Interviewer: The target is curli assembly protein CsgC from Salmonella arizonae.

Target sequence: ALSNQITFITTQQGDIYTVIPQVILSEPCVCQVQILSVRNGTWGQSHTQQKQTLSLPANQPIELSRLSVNISSEDSVKIILTVSNGQSLHLSQQWPSSAR

Starting minibinder: NNLPDFPEQELSHSNGDKFSLVLRWKDGKLRAYDAEGKLIFEVPVESSEEVQEIFEAVDRRLIELFKQ

The predicted pose of the binder on its target:
Amino acid sequence: ALSNQITFITTQQGDIYTVIPQVILSEPCVCQVQILSVRNGTWGQSHTQQKQTLSLPANQPIELSRLSVNISSEDSVKIILTVSNGQSLHLSQQWPSSAR
Amino acid sequence: NNLPDFPEQELSHSNGDKFSLVLRWKDGKLRAYDAEGKLIFEVPVESSEEVQEIFEAVDRRLIELFKQ
């Protein structure tokens, strides 16, 4: 069985990034999945949020909605994926991921 | 191989404490709210892809406006 994990498949063309989140769970889950995208710049802040309850199978990667973001040198963008069953299962991962 | 479509989506845009706009898409309707939660307008939008295009256009336009 695989451990619970979230990964992001990223491609870039110029300032445009395409990010495909993947979720792998060790057990099946009817989970709330939330994708939060936050953009900050001198102009202020914007964020988008997408939410859905999904029936996720165990032990296989599940790709979620493709995200396209334009990131200029003046902005910073962070994407946060959360997977939760409202009880003991709560996974969260950000993009870009920390290099540690 | 089909990515799940998200049936509820939201965009929130703000400039400090003085401006806030929230767009919320649910049940085929796109609704706009001000900083106090008051509904400004509502329009039909039937697809997730169209909603995402609208969010990107609104976000880009507001970013341009607030840079001035």
């Amino acid at each position: 069985a695989l451990s619970n994990q979230i990964t992001f498949i990223t491609t870039q063309q110029g300032d445009i990034y395409t990010v495909i989140p993947q979720v792998i769970l060790s057990e099946p889950c009817v989970c709330q999945v939330q994708i939060l995208s936050v953009r900050n710049g001198t102009w202020g802040q914007s964020h988008t949020q997408q939410k859905q309850t999904l029936s996720l199978p165990a032990n296989q990667p599940i790709e979620l909605s493709r995200l396209s973001v334009n990131i200029s040198s003046e902005d910073s963008v962070k994407i946060i994926l959360t997977v939760s069953n409202g009880q003991s299962l709560h996974l969260s991962q950000q993009w870009p991921s920390s290099a540690r | 191989n089909n990515l799940p479509d998200f049936p509820e989506q939201e965009l929130s845009h703000s400039n400090g404490d003085k401006f806030s706009l929230v767009l919320r898409w649910k049940d085929g309707k796109l609704r706009a709210y001000d900083a106090e939660g008051k509904l400004i307008f509502e329009v039909p939008v039937e697809s997730s892809e169209e909603v995402q295009e609208i969010f990107e256009a609104v976000d880009r336009r507001l970013i341009e406006l607030f840079k001035q």

All structures and outcomes here are computed predictions, with no binding measured.

In the first round, do S to T at position 14 and N to Y at position 15 damage binding?

Designer: Probably, according to the prediction, so neither stays. Binder N15 only grazes target W43 and G44, whereas tyrosine rests against W43 and S46. The binder shifts, and the backbone hydrogen bond at its position 14 moves from target Q45 to H47. Either substitution could be responsible.

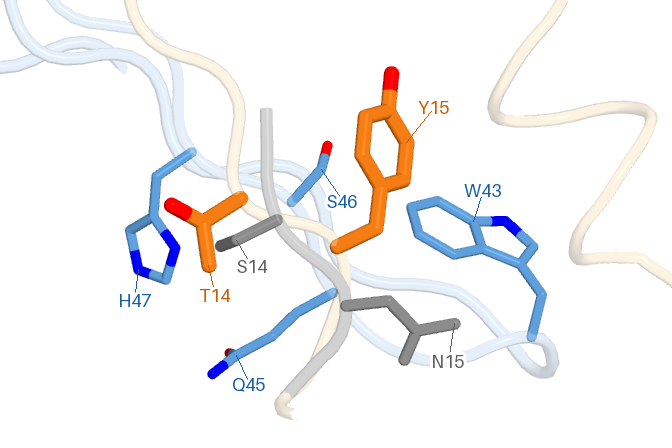
S to T at position 14 and N to Y at position 15, with the old binder overlaid on the new pose, old side chains gray, new ones orange, and target W43, Q45, S46 and H47 blue. Throughout, dashed lines are the polar contacts of just the one model drawn; the text follows the consensus of the predictions, so the two can differ.

Interviewer: Suppose we introduce L to F at position 11. Is binding predicted to drop?

Designer: Yes, it is. This strand leucine lies against target T48, and with phenylalanine the binder has no reliable placement. That leaves no contacts to explain the loss, and leucine stays.

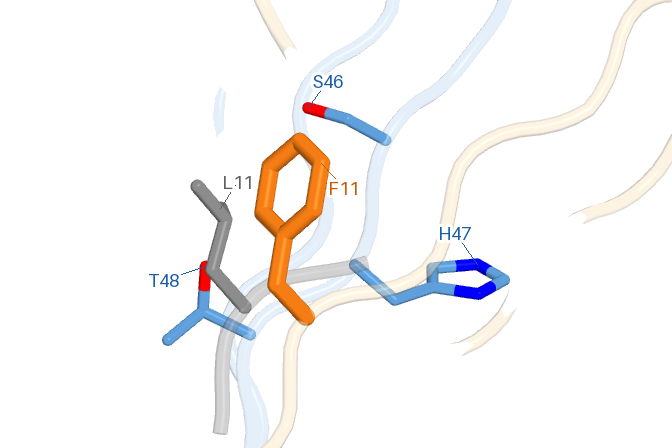
L to F at position 11, with target S46, H47 and T48.

Interviewer: Does P to L at position 7 improve binding?

Designer: No, predicted binding stays about the same, so proline remains. This loop position switches from target Q52 to Q50 as the binder shifts. Binder N2 and D5 gain contacts while L3 loses some, perhaps an even trade.

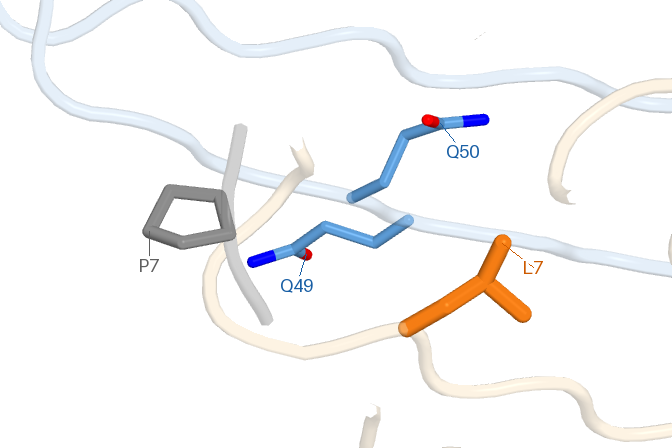
P to L at position 7, old binder overlaid on the new pose, with target Q49 and Q50.

Interviewer: Would D to Y at position 59 be a step backward?

Designer: No, the prediction is more like standing still, and aspartate stays. From the binder's helix, it forms a salt bridge with target R39 and a hydrogen bond to S46. Tyrosine instead packs against both and W43, which may compensate for the lost polar bonds.

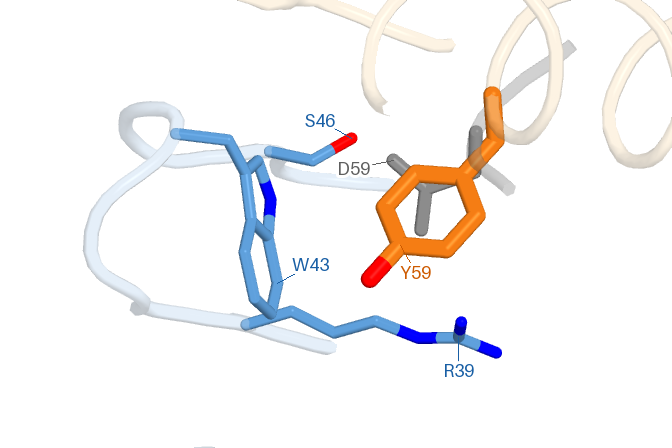
D to Y at position 59, with target R39, W43 and S46.

Interviewer: Does F to Y at position 6 sacrifice binding strength?

Designer: No, predicted strength is preserved. The binder's loop residue F6 nestles among target V33, I35, Q50, K51, Q52 and S65. Tyrosine keeps all but V33, and its hydroxyl gains no hydrogen bond to the target. The starting sequence remains the best design so far.

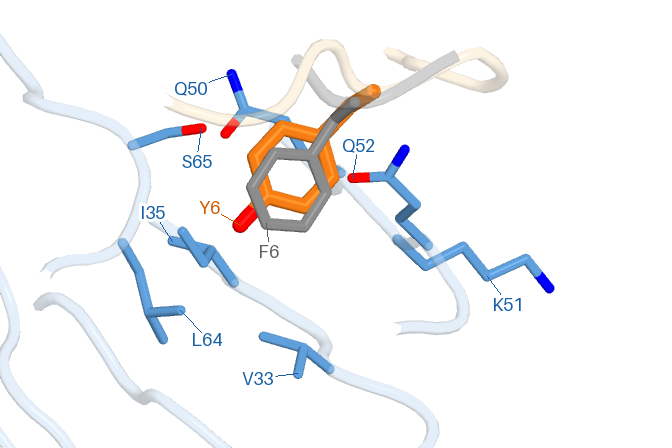
F to Y at position 6, with target residues including V33, I35, Q50 and Q52.

Interviewer: Does H to F at position 13 damage binding?

Designer: It doesn't; predicted binding improves greatly, and the substitution is kept. Histidine on this strand touches target W43 and S46, while phenylalanine touches only W43. A nonpolar ring may suit the tryptophan better, though the contacts alone don't explain so large a gain.

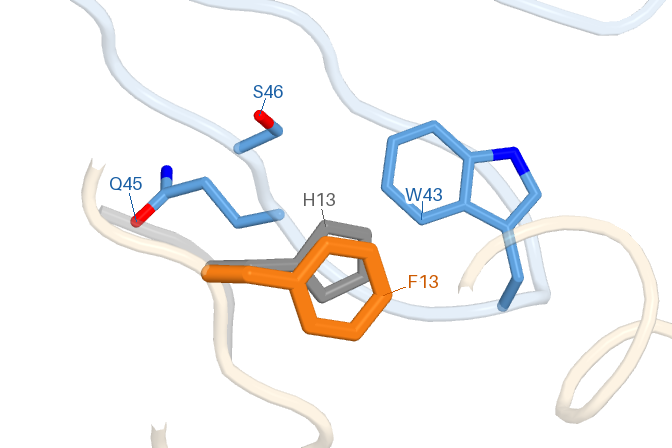
H to F at position 13, with target W43, Q45 and S46.

Interviewer: Assume we add F to L at position 66. Is binding expected to drop?

Designer: No, it's expected to stay level, and phenylalanine remains. The helix's F66 leans on target W43, which leucine hardly reaches. New salt bridges, from binder E49 to target R66 and binder E56 to target R39, may offset that.

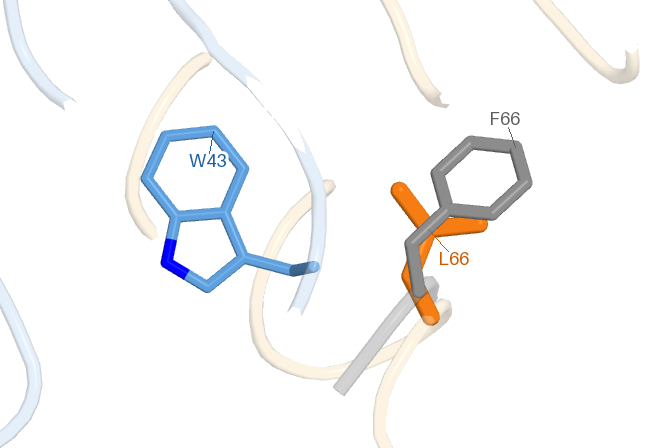
F to L at position 66, with target W43.

Interviewer: Do L to E at position 3 and S to T at position 12 improve binding?

Designer: Yes, predicted binding goes up, and both carry forward. The loop leucine packs against target E63, L64 and S65, which glutamate only brushes. Threonine keeps serine's backbone hydrogen bond to target H47. Hydrogen bonds also appear from binder Q52 to target S65 and binder K67 to target S72. This round can't divide the credit.

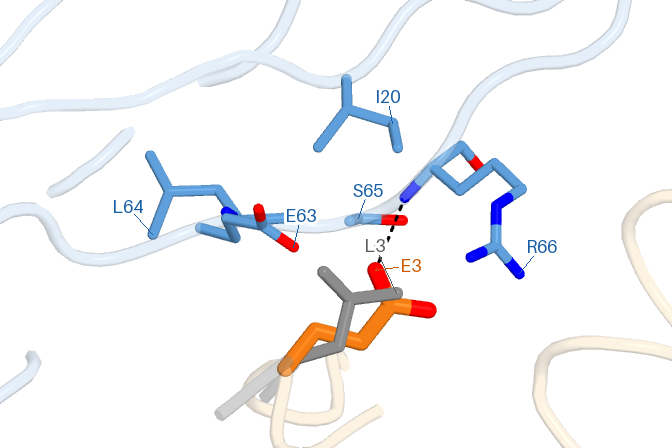
L to E at position 3, with target I20, E63, L64, S65 and R66.

Interviewer: Would N to Y at position 15, alone, be a step backward?

Designer: Yes, a large one in predicted binding, so asparagine stays. It now hydrogen-bonds to the backbone of target W43. Tyrosine replaces that bond with packing, and binder P4 and F6 lose contacts. The bulky ring may disturb how the whole binder sits.

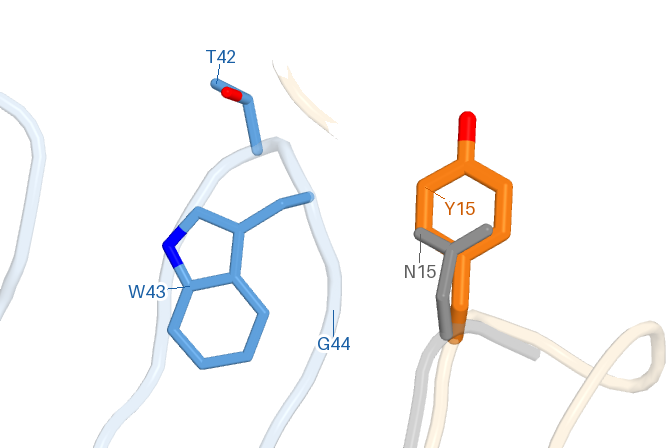
N to Y at position 15, with target T42, W43 and G44.

Interviewer: Does going back from T to S at position 12 sacrifice strength?

Designer: No, modelled strength holds. Both residues bond to target H47 through the backbone, which needs no particular side chain. Threonine stays, but this suggests that binder E3 supplied most of the earlier paired gain.

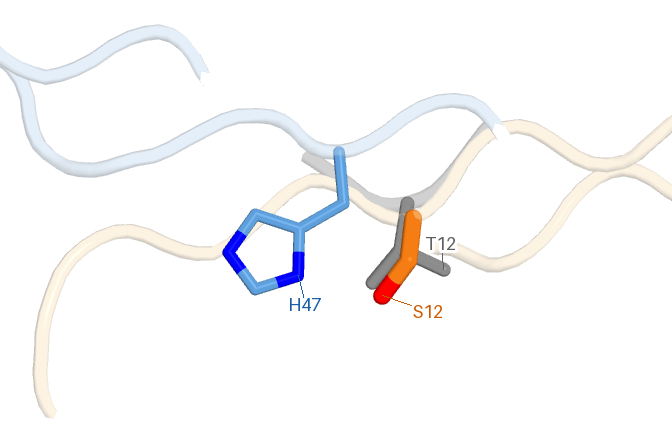
T to S at position 12, with target H47.

Interviewer: Does Q to N at position 9 hurt binding?

Designer: It does; predicted binding suffers, and glutamine is retained. It reaches from the strand to lie against target Q50. Asparagine, one carbon shorter, seems to lack that reach, and binder P4 and F6 also lose contacts.

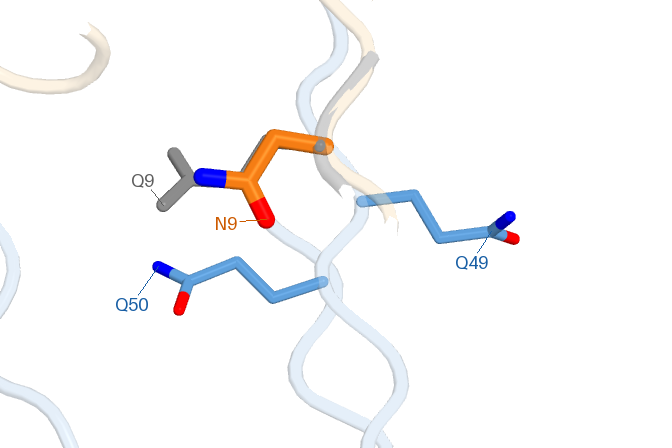
Q to N at position 9, with target Q49 and Q50.

Interviewer: With N to M at position 1, is binding predicted to drop?

Designer: Yes, it's predicted to drop, so asparagine stays. It has no stable target partner, and methionine merely grazes target S55. Binder K67 loses its bond to target S72, but the contacts offer no clear explanation.

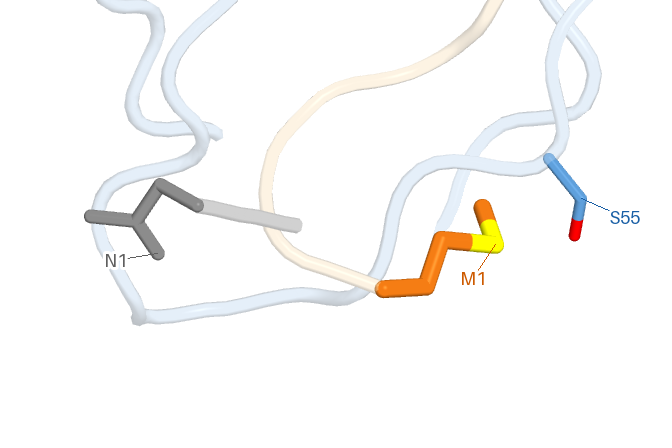
N to M at position 1, old binder overlaid on the new pose, with target S55.

Interviewer: Does L to H at position 11 improve binding?

Designer: Yes, computed binding goes up, making this the best design so far. Leucine simply rests on target T48, while histidine hydrogen-bonds to T48 and the backbone of H47. Since phenylalanine fared worse here, the benefit likely comes from histidine's polar nitrogens rather than from having a ring.

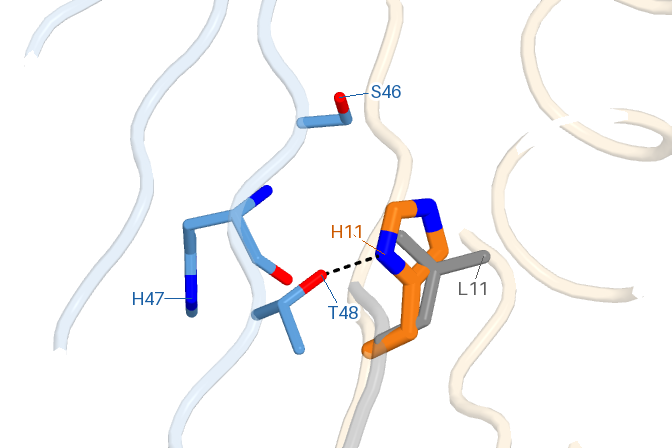
L to H at position 11, with target S46, H47 and T48.

Interviewer: Would E to L at position 3 with T to E at position 12 be a step backward?

Designer: Yes, predicted binding worsens, and neither is kept. Leucine regains packing against target E63 and L64, but loses the hydrogen bond that binder E3 now makes to target R66's backbone. Glutamate at 12 adds a bond to target H47, yet binder H11 loses its own, and F13 leaves target W43. Either substitution could contribute.

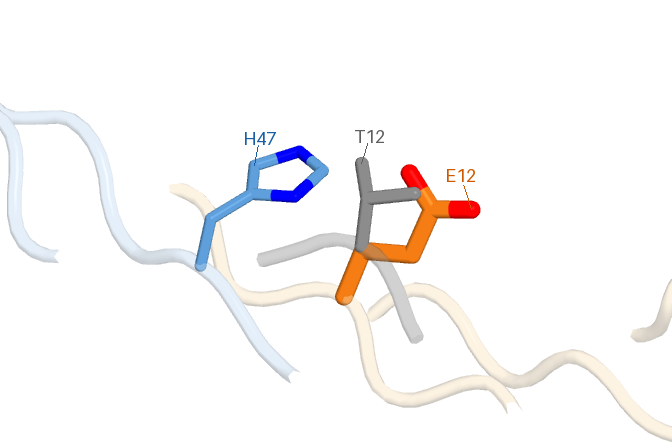
T to E at position 12, with target H47.

Interviewer: Do F to T at position 6 and N to Y at position 15 sacrifice strength?

Designer: Yes, predicted strength falls sharply, so both are dropped. Threonine holds none of phenylalanine's contacts around target V33 and I35, and tyrosine again trades the bond to target W43 for packing. The binder shifts and its H11 loses its hydrogen bonds. Both ends of the strand may be losing support.

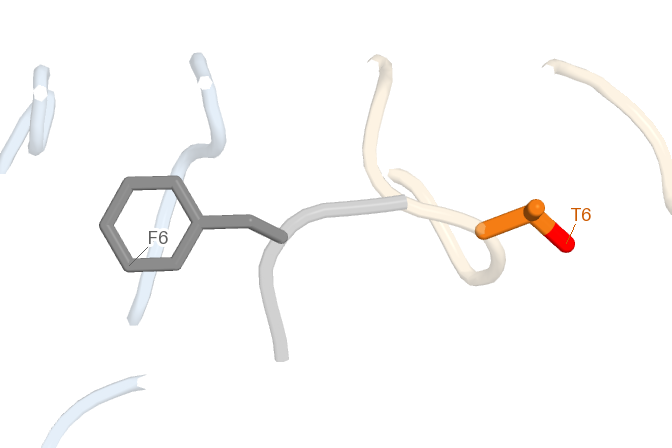
F to T at position 6, old binder overlaid on the new pose, with no target residue close enough to draw.

Interviewer: Do P to L at position 4 and T to S at position 12 damage binding?

Designer: Slightly, in the prediction, and neither stays. The loop proline sits against target L54 and L64, while leucine finds no lasting contact. Serine keeps the backbone bond to target H47 but loses the packing. As serine was neutral earlier, losing the rigid proline is the likelier cause.

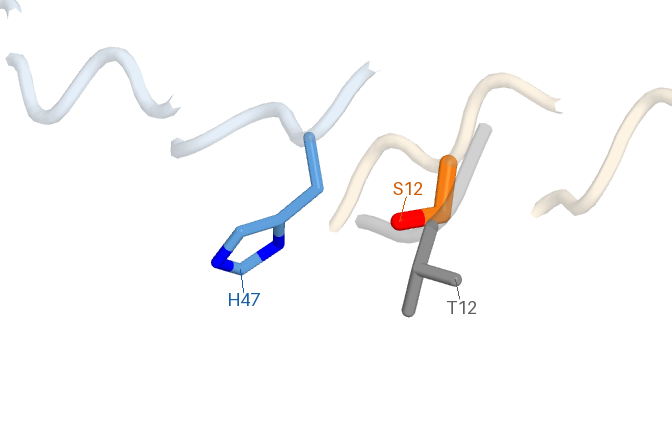
T to S at position 12, with target H47.

Interviewer: Assume F to T at position 6 comes with T to E at position 12. Is binding expected to drop?

Designer: Yes, a drop is expected, so both are set aside. Glutamate again adds a hydrogen bond to target H47, while the small threonine vacates phenylalanine's patch. That lost packing is a plausible cause, though neither substitution appears alone.

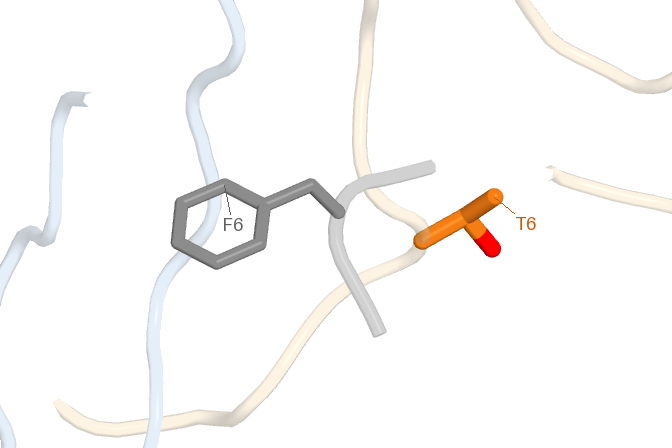
F to T at position 6, old binder overlaid on the new pose, with no target residue near enough to show.

Interviewer: With binder H11 in place, does N to Y at position 15 improve binding?

Designer: No, it's predicted to bind worse, and asparagine stays. Tyrosine lies against target W43 and G44 but forfeits the bond to W43's backbone, and binder P4 and F6 again lose contacts. Local packing apparently doesn't repay those losses.

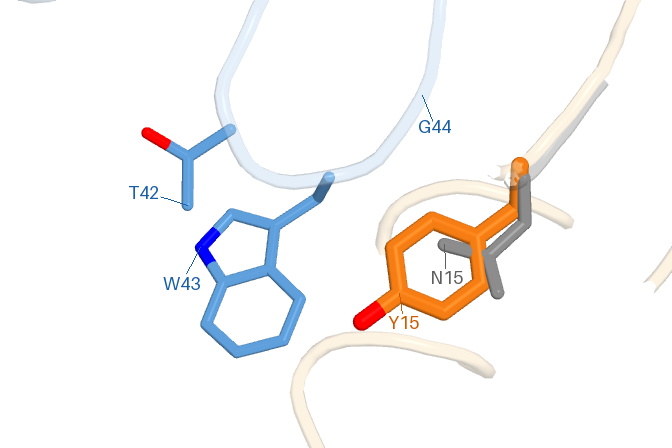
N to Y at position 15, old binder overlaid on the new pose, with target T42, W43 and G44.

Interviewer: Which design is best overall?

Designer: The one with L to E at position 3, L to H at 11, S to T at 12 and H to F at 13. It is predicted to bind far better than the start, with a confidently modelled interface.

Final sequence: NNEPDFPEQEHTFSNGDKFSLVLRWKDGKLRAYDAEGKLIFEVPVESSEEVQEIFEAVDRRLIELFKQ

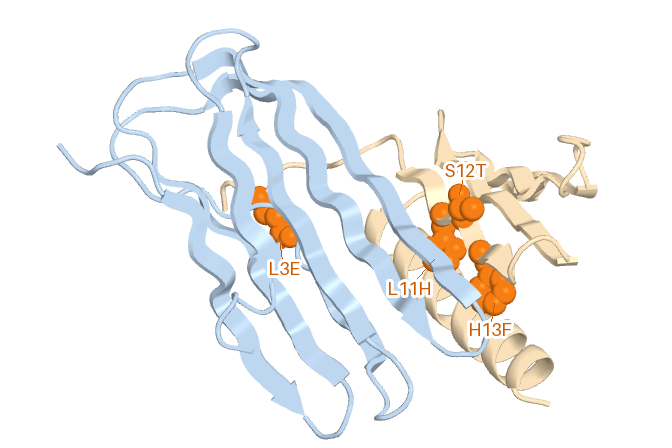
The final complex, with the target pale blue, the binder pale orange and the changed side chains as orange spheres.

Interviewer: What does this target want from a binder?

Designer: The predictions favor a strand whose backbone at positions 10, 12 and 14 pairs with target Q49, H47 and Q45. Along it, they favor glutamine's reach at 9, a hydrogen-bonding histidine at 11, serine or threonine at 12, a nonpolar ring at 13 against target W43, and asparagine at 15 for W43's backbone.

In the binder's loop, they favor proline at 4 against target L54 and L64, an aromatic ring at 6 near target I35, and probably glutamate at 3. The binder's helix meets target R39 and W43 and tolerates the substitutions tried at 59 and 66.

They argue most consistently against tyrosine at binder position 15, and also against phenylalanine at 11, asparagine at 9, methionine at 1 and, from paired substitutions only, threonine at 6.